Interviewer: The target is the bacterial protein ApaG: MPQSEATTRGVRVHVSSEYSPAHSEPSRREWFFLYTVTIGNEGDRTVQLLQRHWVITDATGHIEEVRGPGVVGQQPVLRPGESFEYTSGCPLKTPFGSMHGSYQMLLDGGELFEAEIASFALSEPSTEH

The starting minibinder is: MNFDEMIDFMINEMKKFARENGIKFIRLSAVPKTPTIYLFLAPFPKGEGKFLEIFVTYNAKKDEMEVETEDIEE

In silico complex, binder last:
């Protein structure tokens, strides 16, 4: 299971990804992947997630960027020790690729910073069955 | 229906909706709000920076869904 993890100023971002064969259709060049993000505040100040930025690269090298407010329609506020977890998924036109990005975080007191989303793979598993 | 099963169900429903309306399914996002309440979000692009967003709140204890839609521009 492909995974990544990074911590930026106490904000831990862990991602794991999974290929979904039930929702993929390779004969139509469609590979569907689910990824689960866990965002933990290991710091000593409250943060709020404001914006997301994803960079998605497929196996041909085509790059797609996704930007928007929040995640799942929310801008979670995380006190020290709190975490937020969500699952998202999308199709690729290739059986593998990668994703990375950042979350724009707001510290109490008004400072902004970017929490890293370390690169992780999207990969159809090699199977012989 | 548990959360993982509900994700699979929702992906199928959103793909069906996309086919029936001639629009592209590009994403499903999901979060368990509580052990029994699940929130799902699927944006559907309509062109020109416009989207139809579908929100589904599922109550696993009552086996009930609430569906809301919103037209947005980015």
């Amino acid at each position: 299971m492909p995974q990544s993890e990074a911590t930026t100023r106490g904000v831990r971002v862990h991602v794991s990804s999974e290929y979904s064969p039930a929702h993929s259709e390779p004969s139509r060049r469609e590979w569907f992947f689910l990824y689960t993000v866990t965002i933990g505040n290991e710091g000593d100040r409250t943060v709020q997630l404001l914006q997301r930025h994803w960079v998605i690269t497929d196996a041909t090298g085509h790059i797609e960027e996704v930007r928007g407010p929040g995640v799942v329609g929310q801008q979670p506020v995380l006190r020290p020790g709190e975490s937020f977890e969500y699952t998202s998924g999308c199709p690729l036109k290739t059986p593998f690729g990668s994703m990375h990005g950042s979350y724009q975080m707001l510290l109490d007191g008004g400072e902004l910073f970017e929490a890293e989303i370390a690169s992780f793979a999207l990969s159809e598993p090699s199977t012989e069955h | 229906m548990n959360f993982d099963e509900m994700i699979d169900f929702m992906i199928n429903e959103m793909k069906k909706f996309a086919r029936e309306n001639g629009i592209k399914f590009i994403r499903l996002s999901a979060v368990p709000k509580t052990p029994t309440i699940y929130l799902f979000l699927a944006p559907f692009p309509k062109g020109e920076g416009k989207f139809l967003e579908i929100f589904v709140t599922y109550n696993a204890k009552k086996d009930e869904m609430e569906v809301e839609t919103e037209d947005i521009e980015e």

All structures and changes in binding here come from computation, not measurement.

What does the binder swap Ser29Thr do?

Designer: Ser29, in the first strand, rests against target Val72 and hydrogen-bonds to target Ser88. The swap is expected to hurt. The mutant has no reliable placement on ApaG, perhaps because threonine's extra methyl crowds a tight spot.

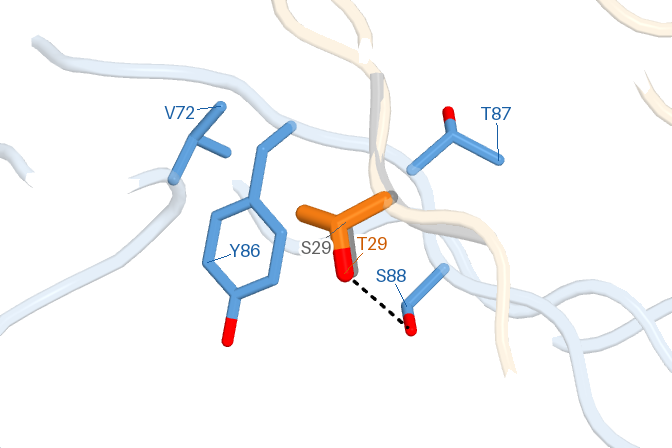
Binder swap Ser29Thr, with the old side chain gray, the new one orange, and target Val72, Tyr86, Thr87 and Ser88 blue. Dashes in these pictures mark polar contacts in a single prediction; the text follows the consensus of the predictions, so the two can differ.

Interviewer: And Pro32Tyr, further along that strand?

Designer: Pro32 only grazes target Glu85. Tyrosine is disfavored by the calculation, and the binding geometry becomes uncertain. So faint a contact explains little, though proline may help shape the strand.

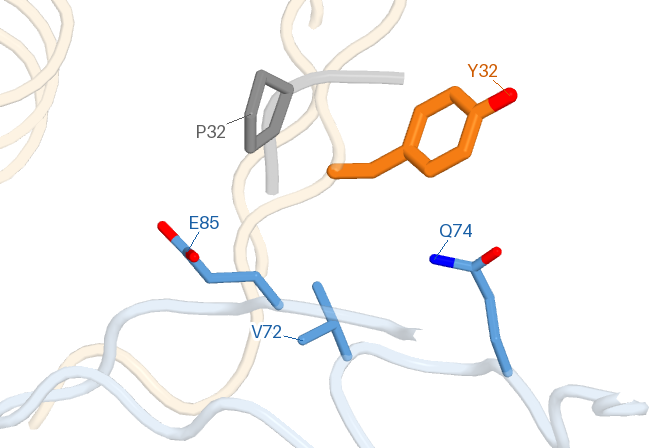
Pro32Tyr overlaid on the baseline's pose, near target Val72, Gln74 and Glu85.

Interviewer: What about Arg27Gln?

Designer: Arg27, in the loop before that strand, brushes target Val66, Ser88, Gly89 and Cys90. This mutant is expected to be a much stronger binder and becomes the baseline. Gln27 hydrogen-bonds to target Tyr35. Binder Lys24 gains a salt bridge to target Glu64, binder Ile26 packs against the same glutamate, and binder Phe25 meets target Pro91, while binder Ile7 loses its packing on target Leu34 and Thr87. A shorter, neutral side chain probably lets the loop settle closer.

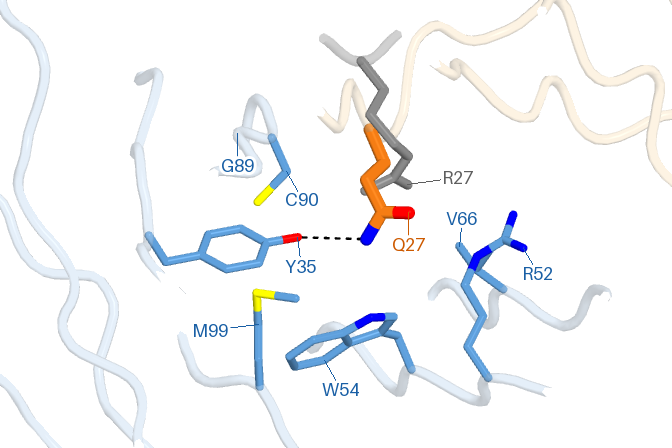
Arg27Gln among target residues including Tyr35, Arg52, Trp54 and Val66.

Interviewer: How does Ser29Thr fare with Gln27 in place?

Designer: Ser29 now lies against target Tyr86, still bonded to target Ser88. Threonine is predicted to destabilize the complex greatly, and no dependable arrangement emerges. Both backgrounds suggest room for a hydroxyl but not for a branch beside it.

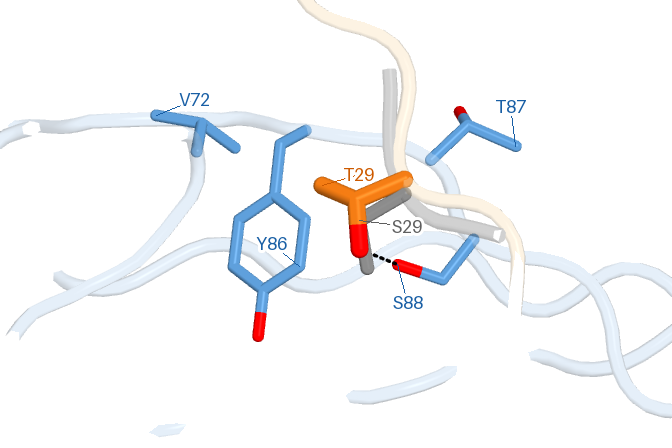
Ser29Thr in the Gln27 background, with target Val72, Tyr86, Thr87 and Ser88.

Interviewer: What happens with Asp8Asn in the binder's first helix?

Designer: Asp8 hydrogen-bonds to target His23. The swap is computed to be highly unfavorable, leaving the binder's position unresolved. Asparagine is nearly the same size, so the histidine may need a charged acceptor.

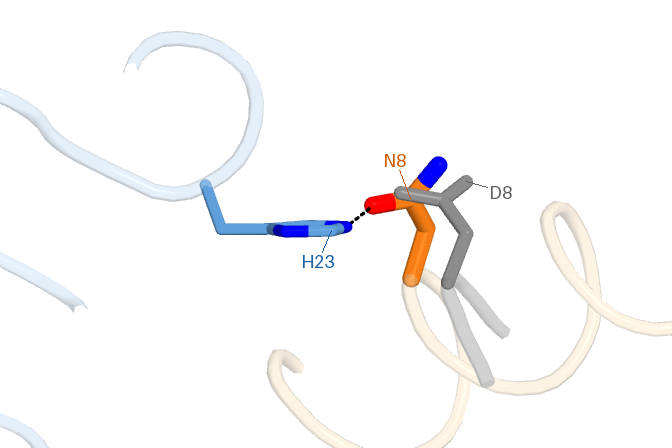
Asp8Asn beside target His23.

Interviewer: And Glu74Arg, at the binder's C-terminus?

Designer: Glu74 makes only glancing contact with target Gln51 and Arg67. Arginine is expected to hurt badly, and the mutant cannot be placed with confidence. Repulsion from target Arg67 is plausible, although such light contacts hardly account for the size of the effect.

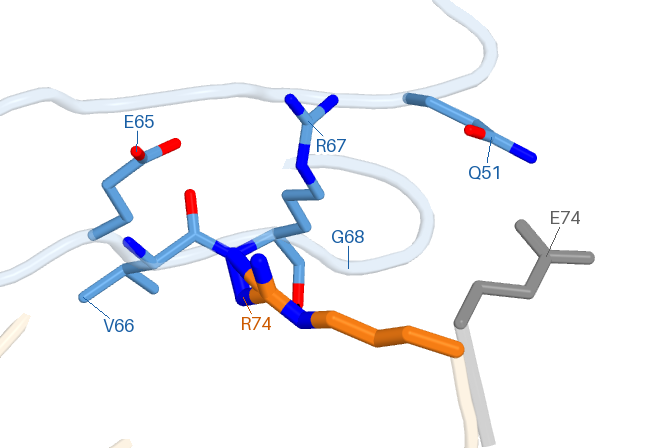
Glu74Arg near target Gln51, Glu65 and Arg67.

Interviewer: What does Leu28Ile do in the first strand?

Designer: Leu28 makes a backbone-to-backbone hydrogen bond with target Gly89. Isoleucine is strongly disfavored by the calculation, with no trustworthy bound structure. Branching next to the backbone may interfere with that pairing.

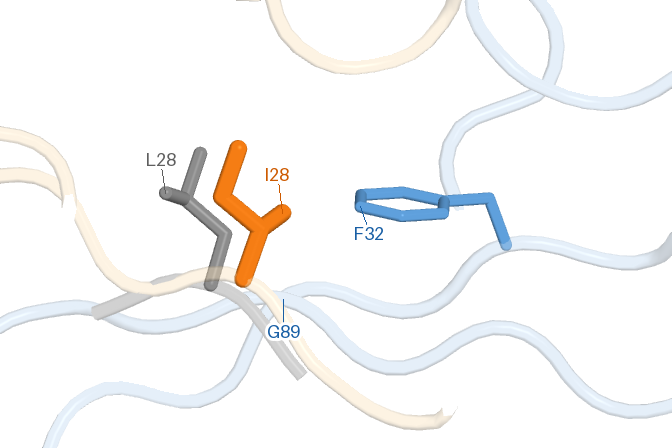
Leu28Ile with target Phe32 and Gly89.

Interviewer: And Leu28Glu?

Designer: It replaces the same leucine, paired with target Gly89, and is expected to give a far weaker binder. Its contacts cannot be assigned reliably. Glutamate has no branch near the backbone, so the likelier cost is a charge where a nonpolar side chain belongs.

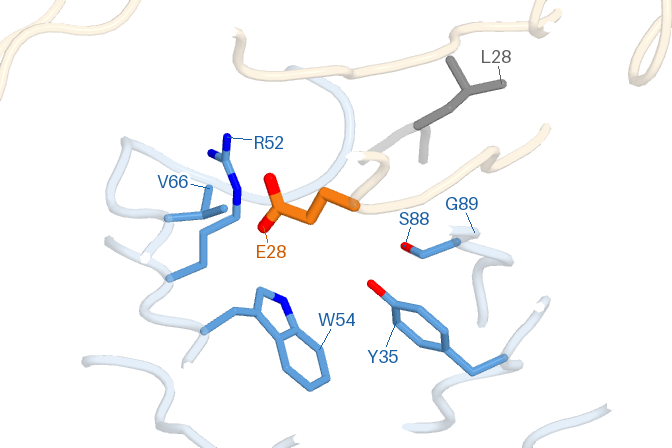
Leu28Glu overlaid on the baseline's pose, near target Tyr35, Arg52, Ser88 and Gly89.

Interviewer: How about Val31Leu?

Designer: Val31, also in the first strand, sits against target Val72 and Tyr86. Predicted binding is essentially unchanged, so the baseline keeps valine. Leucine holds both contacts and reaches target Phe84, suggesting that this hydrophobic patch accepts a little extra bulk without rewarding it.

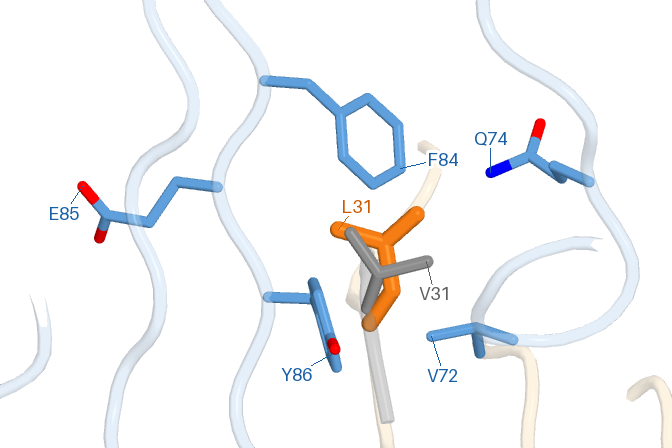
Val31Leu facing target Val72, Phe84 and Tyr86.

Interviewer: What about Phe51Ser, in the third strand?

Designer: Phe51 lies across target Glu65 and Val66. The swap is predicted to destabilize the complex severely. Serine keeps no lasting contact with ApaG, presumably being too small and polar to cover the surface under the ring.

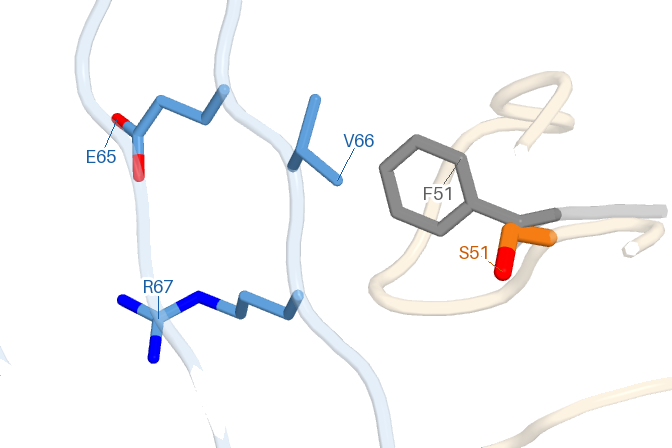
Phe51Ser beside target Glu65, Val66 and Arg67.

Interviewer: And Ala30Thr?

Designer: Ala30 pairs the first strand's backbone with that of target Thr87. Threonine is computed to be very unfavorable, and no clear binding mode remains. Its larger, branched side chain may keep the strands from meeting closely.

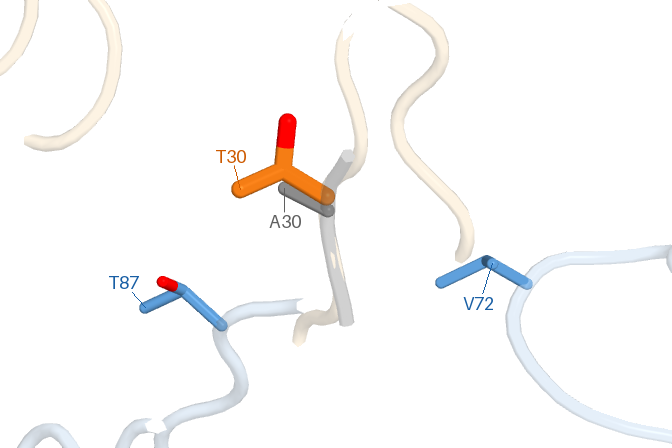
Ala30Thr with target Val72 and Thr87.

Interviewer: What does Lys15Leu do in the helix?

Designer: Lys15 hydrogen-bonds to the backbone of target His23 and forms a salt bridge with target Glu30. Leucine is expected to hurt greatly. The mutant's placement is uncertain, probably because a hydrocarbon side chain can supply neither interaction.

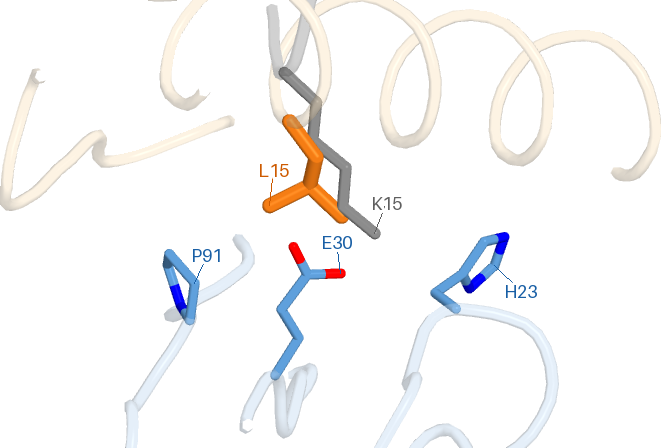
Lys15Leu near target His23, Glu30 and Pro91.

Interviewer: How does Val31Tyr fare?

Designer: The valine touches target Val72 and Tyr86. Tyrosine is heavily disfavored by the calculation, which yields no convincing complex. Since leucine is tolerated, a rigid ring with a polar tip may exceed what the patch accommodates.

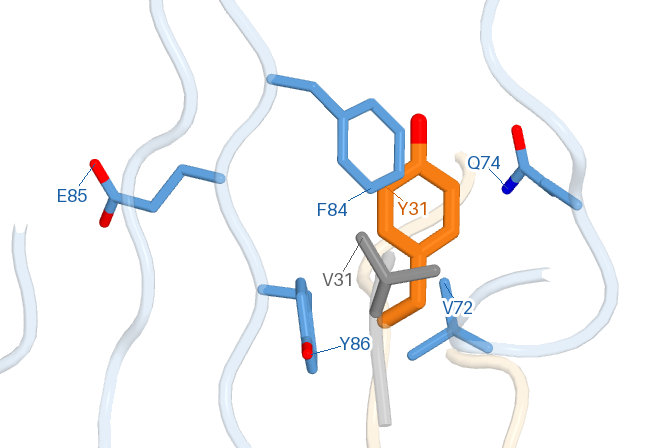
Val31Tyr facing target Val72, Phe84 and Tyr86.

Interviewer: And Leu28Met?

Designer: Leu28 has its backbone bond to target Gly89. Methionine is predicted to stabilize the complex and joins Gln27 in the baseline. It keeps that bond, and its backbone adds another to target Ser88. Nonpolar unlike glutamate, and unbranched unlike leucine or isoleucine, it may flex enough to let the strand seat better.

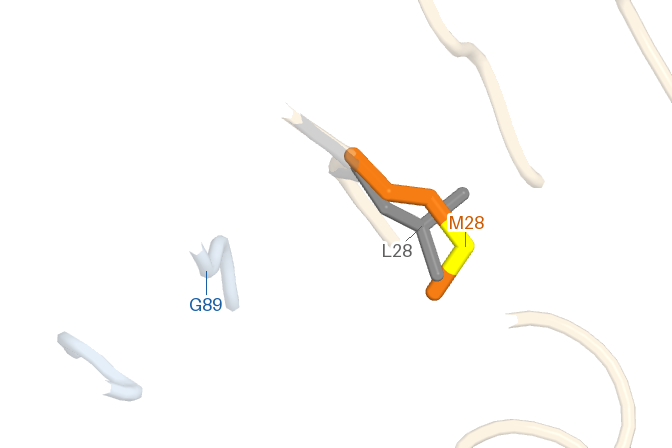
Leu28Met beside target Gly89.

Interviewer: What about Pro43Arg, in the second strand?

Designer: Pro43 leans on target Val66. The swap is computed to be about neutral and is not kept. Arginine retains that contact and hydrogen-bonds to the backbone of target Arg67, but approaches the positive target Arg52. Elsewhere, binder Arg19 gains a salt bridge to target Glu25 while nearing target Arg28. Binder Ile7 gains packing, and binder Ile26, Phe51 and Phe55 each lose some. The gains and costs may cancel.

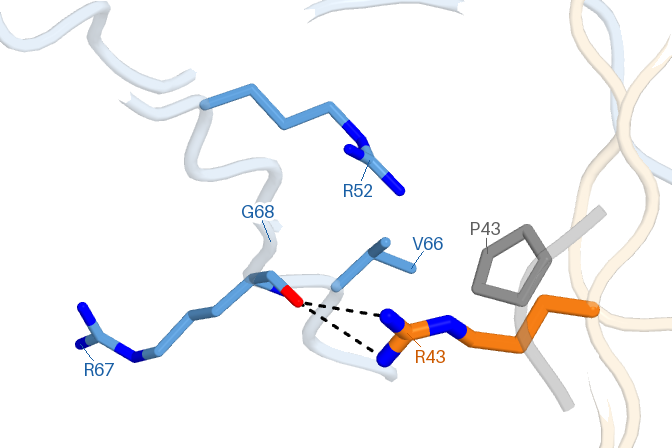
Pro43Arg with target Arg52, Val66 and Arg67.

Interviewer: And Ile7Leu?

Designer: Ile7, in the first helix, just skims target Thr87. Leucine is expected to make little difference, so isoleucine stays. The new contact is equally faint, which may be why the side chain's shape matters little.

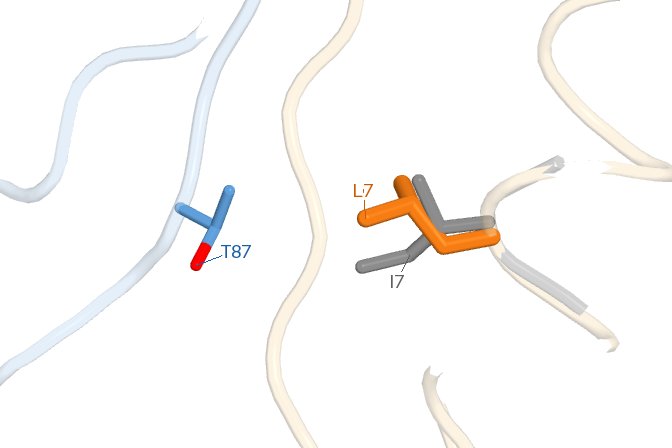
Ile7Leu near target Thr87.

Interviewer: What does Glu53Leu do?

Designer: Glu53, in the third strand, forms a salt bridge with target Arg52. This mutant is expected to be a weaker binder. Leucine finds no consistent partner. Binder Pro43 and Phe51 lose target Val66, and binder Phe55 loses target Val72, though binder Ile7 gains packing on target Thr87. The salt bridge may help hold the binder's sheet against ApaG.

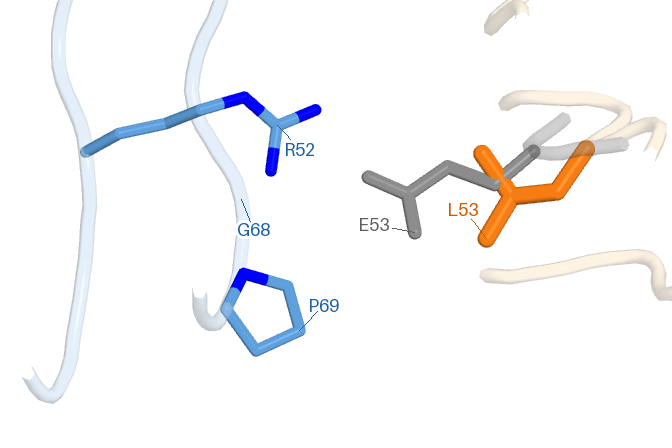
Glu53Leu with target Arg52, Gly68 and Pro69.

Interviewer: How about Phe25Trp?

Designer: Phe25 reaches from the binder's loop to target Phe32. Tryptophan is computed to be strongly unfavorable, leaving the bound arrangement in doubt. It is still aromatic, so its larger ring system is the likely difficulty.

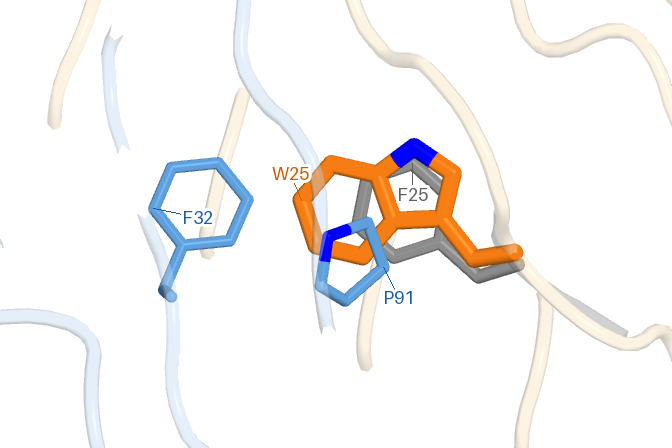
Phe25Trp beside target Phe32 and Pro91.

Interviewer: And Ile54Val?

Designer: Ile54, in the third strand, has no persistent contact with ApaG. Predicted binding stays about level, and the baseline is retained. Valine makes no regular contact either, so the interface probably does not feel the trim.

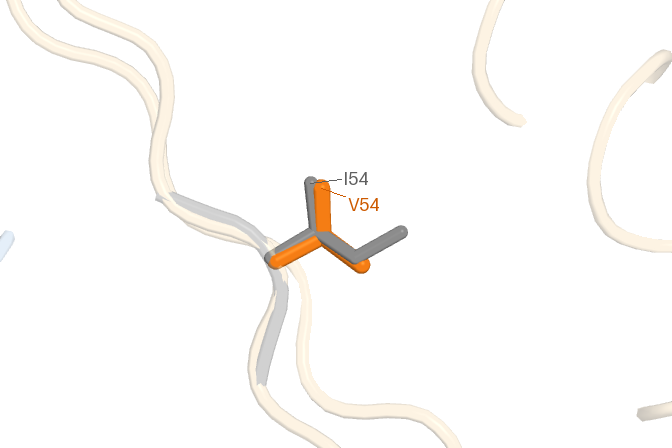
Ile54Val, with no target residue close enough to draw.

Interviewer: Which design ranks best overall?

Designer: The one carrying Arg27Gln/Leu28Met. Its interface is modelled with confidence, and it is expected to be a much stronger binder than the start.

Its sequence is: MNFDEMIDFMINEMKKFARENGIKFIQMSAVPKTPTIYLFLAPFPKGEGKFLEIFVTYNAKKDEMEVETEDIEE

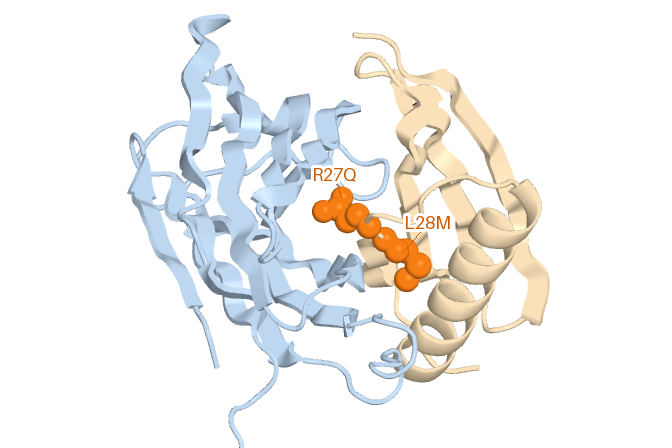
The whole final complex, with the target pale blue, the binder pale orange, and the Arg27Gln/Leu28Met side chains as orange spheres.

Interviewer: What does ApaG want from a binder?

Designer: The predictions favor a strand that pairs closely with target Thr87 to Gly89, with flexible, nonpolar methionine at binder position 28, serine at 29 and alanine at 30. Just before it, they favor glutamine at 27 for target Tyr35. Just after it, valine or leucine at 31 suits target Val72, Phe84 and Tyr86.

Around that strand, they favor binder Phe25 against target Phe32 and binder Phe51 over target Val66. Charged side chains are preferred where they have partners: binder Asp8 with target His23, binder Lys15 with target Glu30, and binder Glu53 with target Arg52.

They argue against removing those charges, reversing the charge at binder position 74, shrinking 51 to serine, putting a charge at 28, branching next to the backbone at 28 to 30, or introducing tryptophan at 25 or tyrosine at 31 or 32.